Q: The target is a restriction system protein Mrr-like N-terminal domain-containing protein from Pseudomonadota: MSVTRSDLTPWILTALNDLGGEAKIVTIAKHIWDKHENDLRSAGDLFYTWQYDMRWAAMKLRQSGKLAASDDTERGRWAIKK

The starting antibody Fv, numbered sequentially along each chain, is: VH: QVQLQESGPGLVKPSETLSLTCTVSGGSISSRFVFWGWIRQPPGKGLEWIGSIEYKGYTLYNPSLKSRVTISVDTSKNQFSLKMNSMTAADTAVYYCARTLGPTDDDLFGPLSPSFGYWGQGTLVTVSS VL: QSALTQPPSVSGAPGQRVAISCTGSSAKVFEGTSVHWYQQLPRTAPKLLIYGDVFRHSGVPDRFSGSQSGTSASLVITGLQPEDEADYFCQSYVRSLSRNVFGTGTKVTVL

A: Every structure and outcome here comes from computational prediction, not from measurement.

Q: What do heavy L108I and S113G do together?

A: Heavy L108 rests against target R55 and R62, while heavy S113 grazes target Y52. Computed binding hardly moves, so the starting design remains the running best. Both new residues touch the target only lightly. Fresh packing by heavy F109 may offset contacts lost at heavy L101 and P103.

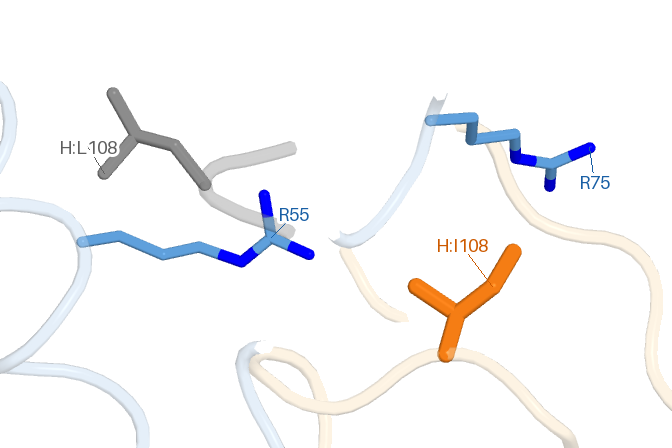
Heavy L108I near target R55 and R75, with the old binder overlaid on the new pose, the old side chain gray, the new orange and target residues blue. Throughout, dashed lines are the polar contacts of just the one model drawn; a bond that most other predictions lack is treated as absent in the text.

Q: What about heavy E54R?

A: The glutamate forms a salt bridge with target R41 and lies against target F47. Computed binding goes down sharply. The mutant cannot be placed reliably, but a positive charge facing target R41 probably turns attraction into repulsion.

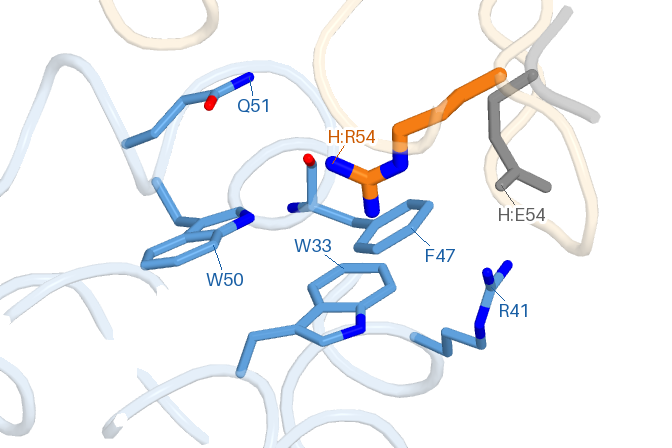
Heavy E54R, overlaid on the earlier pose, near target R41 and F47.

Q: And heavy D107G?

A: Heavy D107 contacts target R75 and makes a backbone hydrogen bond to target R55. Glycine is predicted to weaken binding. The pose is uncertain, though losing the side chain or loosening the CDR-H3 loop could be responsible.

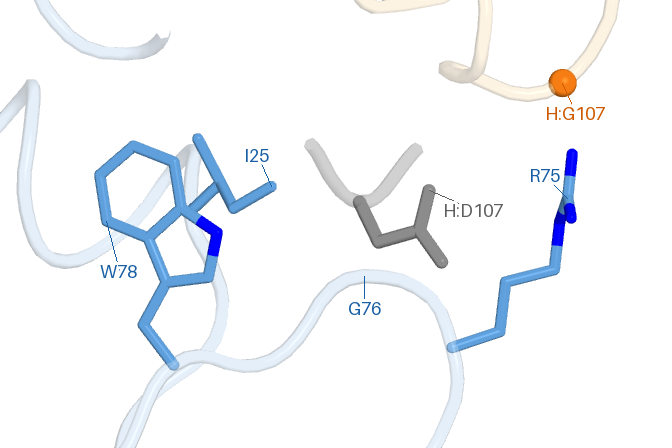
Heavy D107G, overlaid on the earlier pose, near target I25, R75 and W78.

Q: How does heavy F33R fare?

A: This CDR-H1 phenylalanine nestles against target W33, W50 and Q51, with a backbone hydrogen bond to the last. With arginine, computed binding goes down. No dependable structure emerges, but a flexible, charged chain likely suits this aromatic patch poorly.

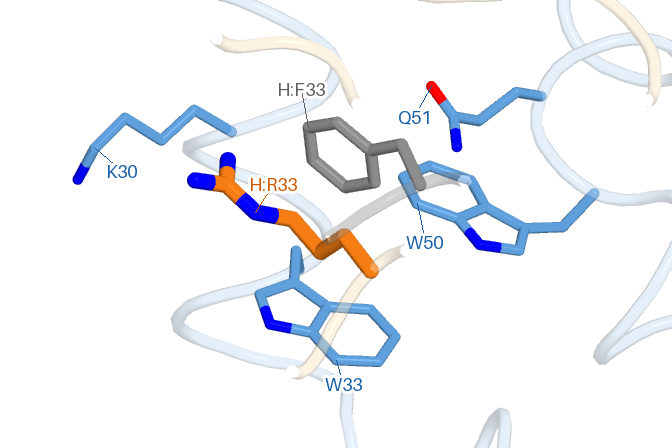
Heavy F33R beside target K30, W33, W50 and Q51.

Q: What happens with heavy F35L?

A: The ring sits against target F47 and Y48. Replacing it is predicted to weaken binding. The new contacts are unclear; leucine is hydrophobic too, but may cover those rings less well.

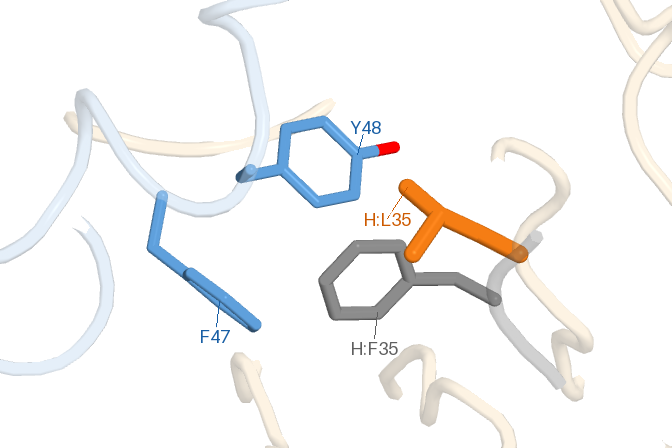
Heavy F35L beside target F47 and Y48.

Q: And heavy F35W?

A: Starting from the same contacts with target F47 and Y48, computed binding stays about level, and the mutation is not kept. Tryptophan holds both, suggesting that either aromatic side chain serves, although heavy Y58 loses its hydrogen bond to target G44.

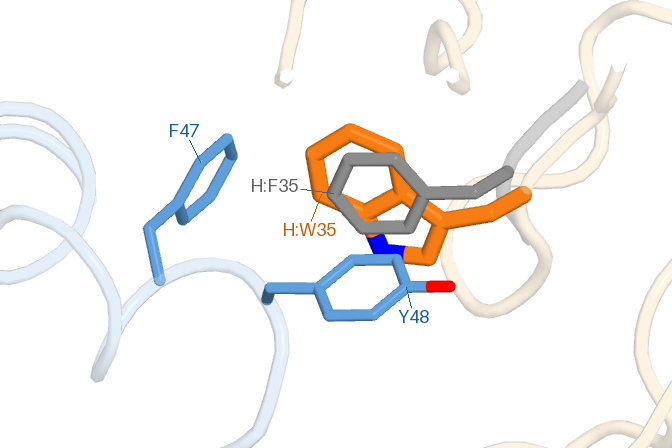
Heavy F35W beside target F47 and Y48.

Q: What about heavy L60R with S113D?

A: Heavy L60 leans on target Y48, and heavy S113 skims target Y52. The pair is predicted to weaken binding and leaves the pose unresolved. Charges beside these rings may be unfavorable, but neither mutation can be blamed individually.

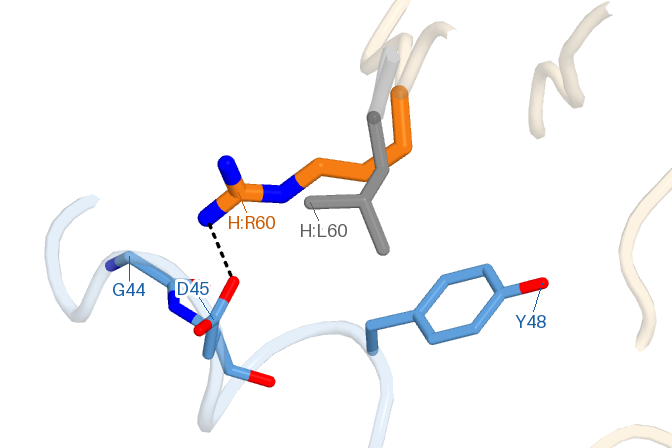
Heavy L60R near target G44, D45 and Y48.

Q: What comes of heavy T104E with L112I?

A: Heavy T104 has no consistent partner, and heavy L112 only brushes target Y52, R55 and W56. Computed binding goes up substantially, making this the running best. Heavy E104 forms a salt bridge with target K30, heavy I112 grazes target Y52, and heavy P103 gains packing against target V26. The new charge pair is a plausible cause, especially as that lysine also lies near the positive heavy R32, but neither mutation is tested alone.

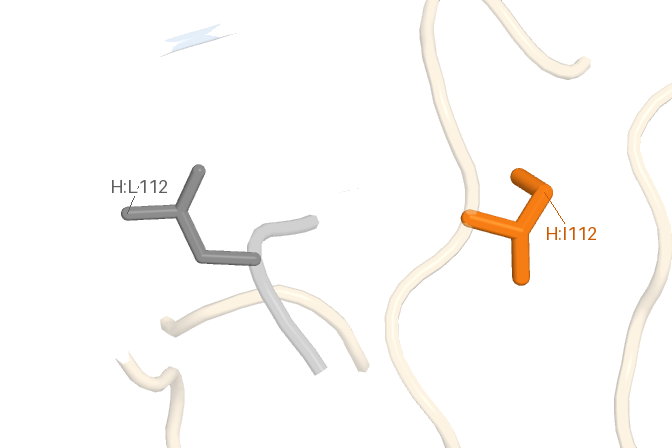
Heavy L112I, with the old binder overlaid on the new pose and no target residue near enough to draw.

Q: On that background, what do heavy K56L and P103Y do?

A: Heavy K56 makes a salt bridge with target E37 and lies against target R41 despite their like charges; heavy P103 contacts target V26 and Q51. Computed binding goes down steeply, so both are discarded. Leucine still touches target R41 but loses the bridge, while tyrosine adds target A29 to proline's partners. The cost could come from the missing charge pair, the bulky ring or both.

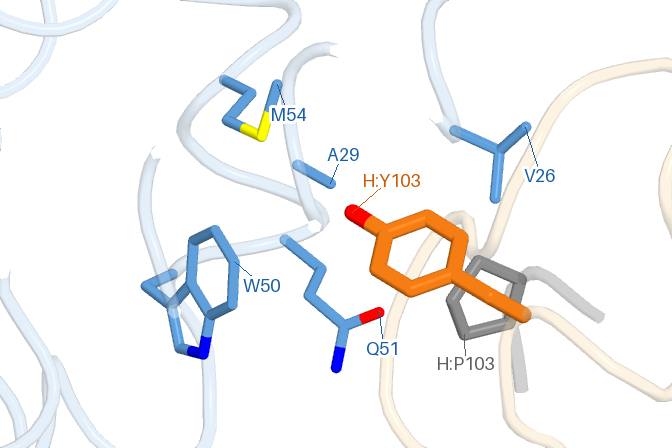
Heavy P103Y near target V26, A29 and Q51.

Q: How about heavy Y58G?

A: The tyrosine rests on target F47 and hydrogen-bonds to the backbone of target G44. Removing it is predicted to weaken binding. Glycine scarcely reaches target R41 and F47, and light N100 loses its packing against target Y48. These losses apparently outweigh a new salt bridge between heavy D107 and target R75.

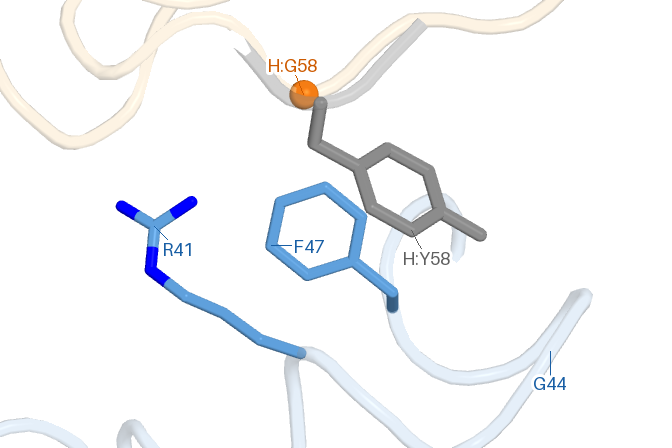
Heavy Y58G near target R41, G44 and F47.

Q: And heavy F33Y?

A: In the running best, heavy F33 fits among target A29, K30, W33, W50 and Q51, keeping its backbone hydrogen bond. Computed binding goes down with tyrosine, which retains only target K30 and W33. The niche may lack room or a suitable partner for the hydroxyl.

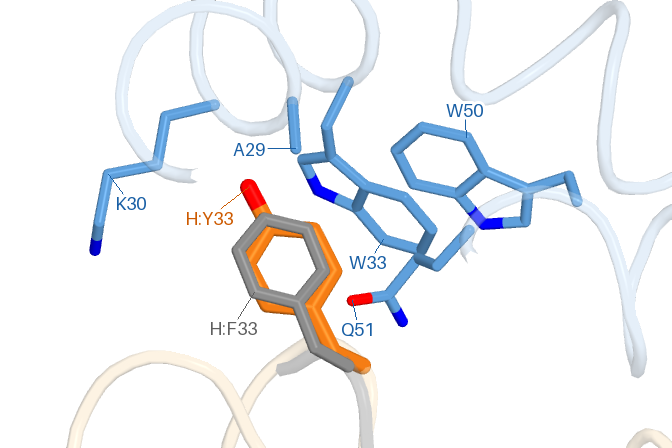
Heavy F33Y with target A29, K30, W33, W50 and Q51.

Q: What does heavy F35L do in the present running best?

A: The phenylalanine still lies against target F47 and Y48. Here leucine is predicted to weaken binding greatly. Again there is no trustworthy pose, but both backgrounds point to a need for a broad aromatic face.

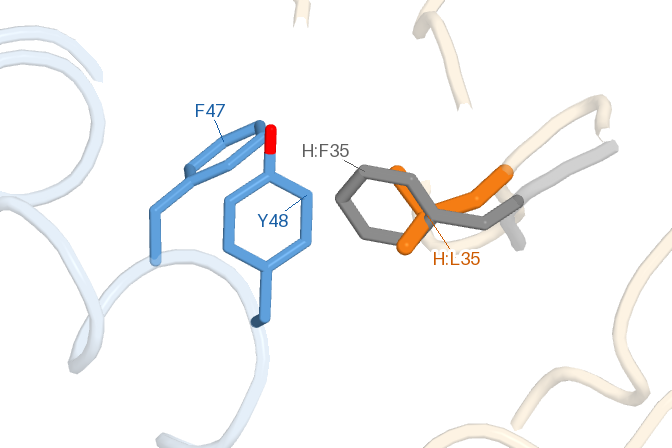
Heavy F35L next to target F47 and Y48.

Q: What about heavy Y58W with F109P?

A: Heavy Y58 contacts target F47 and hydrogen-bonds to target G44, while heavy F109 rests against target R75. Computed binding goes up, and both mutations join the running best. Tryptophan gives up the hydrogen bond but spans target F47 and Y48. Proline just grazes target R75, and heavy P111 gains a backbone hydrogen bond to target R55. Wider aromatic packing or a stiffer loop could explain the gain; their shares cannot be separated.

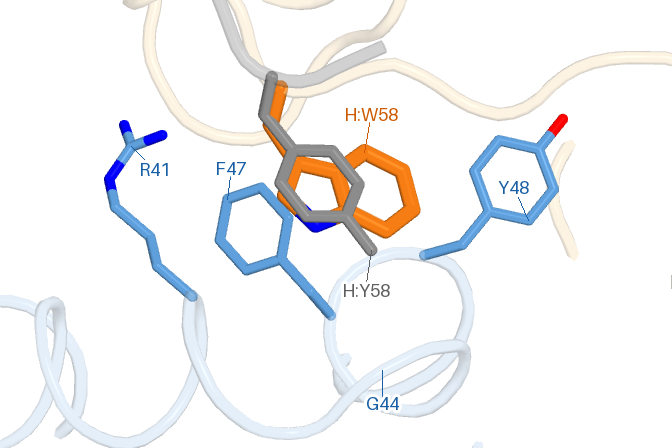
Heavy Y58W near target G44, F47 and Y48.

Q: How does heavy P103L compare?

A: The proline touches target V26 and Q51. Leucine is predicted to strengthen binding and is carried forward. It keeps the same partners, so its contacts alone do not explain the result. Heavy P111 now settles against target Y52, hinting at a better-seated loop.

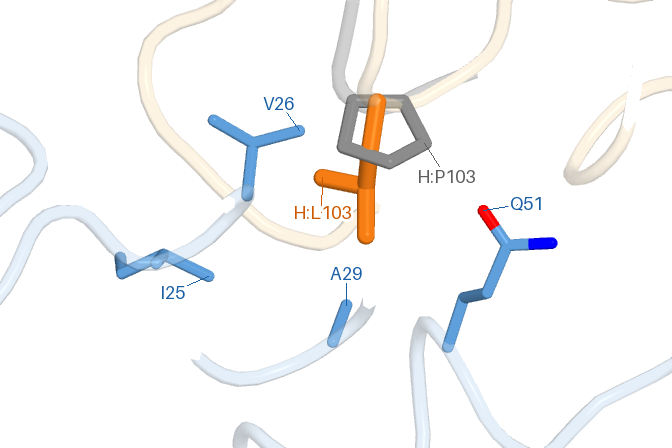
Heavy P103L near target I25, V26, A29 and Q51.

Q: And heavy E54D with L108D?

A: Heavy E54 pairs with target R41 and touches target F47; heavy L108 now only brushes target R75. Computed binding is essentially unchanged, so the running best stands. Heavy D54 preserves both contacts, suggesting that charge matters more than length there. Heavy D108 adds packing and a salt bridge with target R75, with no evident net benefit for the pair.

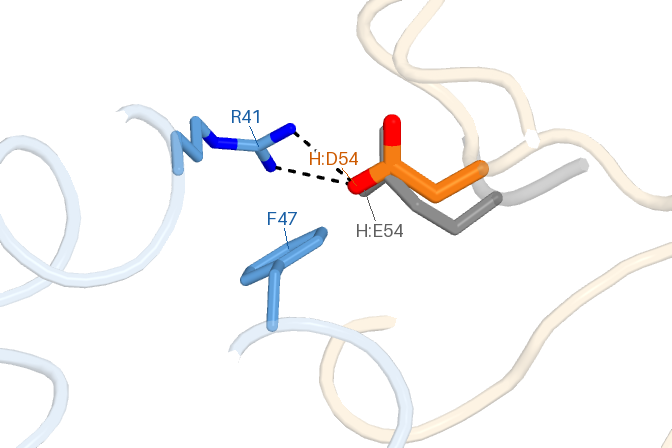
Heavy E54D beside target R41 and F47.

Q: Which design is best overall?

A: The one carrying heavy Y58W, P103L, T104E, F109P and L112I, with a confidently modelled interface and computed binding far above the start: VH: QVQLQESGPGLVKPSETLSLTCTVSGGSISSRFVFWGWIRQPPGKGLEWIGSIEYKGWTLYNPSLKSRVTISVDTSKNQFSLKMNSMTAADTAVYYCARTLGLEDDDLPGPISPSFGYWGQGTLVTVSS VL: QSALTQPPSVSGAPGQRVAISCTGSSAKVFEGTSVHWYQQLPRTAPKLLIYGDVFRHSGVPDRFSGSQSGTSASLVITGLQPEDEADYFCQSYVRSLSRNVFGTGTKVTVL

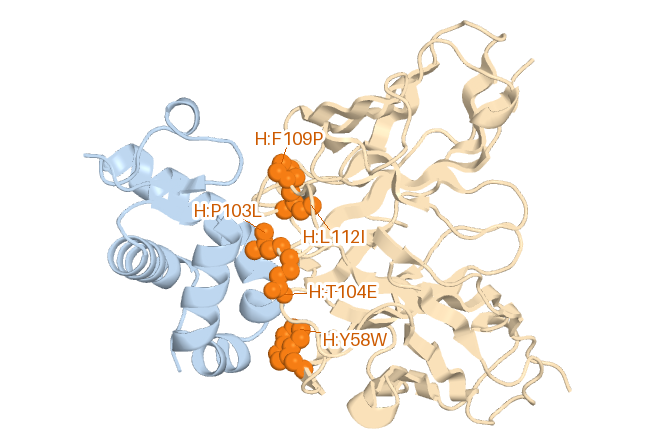
The final complex, with the target pale blue, the binder pale orange and mutated side chains as orange spheres.

Q: What does this target want from a binder?

A: The predictions favor aromatic cover for target F47 and Y48: phenylalanine or tryptophan at heavy 35, a large ring at heavy 58, and leucine alongside at heavy 60. They prefer phenylalanine at heavy 33, against target W33 and W50, and leucine at heavy 103, against target V26 and Q51.

Around that core they favor complementary charges: an acid at heavy 54 for target R41 and, judging from double mutants, glutamate at heavy 104 for target K30 and lysine at heavy 56 for target E37. Light Y93, R95, S98 and N100 supply polar contacts to target D45, Y48 and D53, though no mutant tests them.

The predictions argue against reversing the charge at heavy 54, putting arginine or tyrosine at heavy 33, removing the ring at heavy 35, using glycine at heavy 58 or 107, and introducing heavy R60 and D113 together.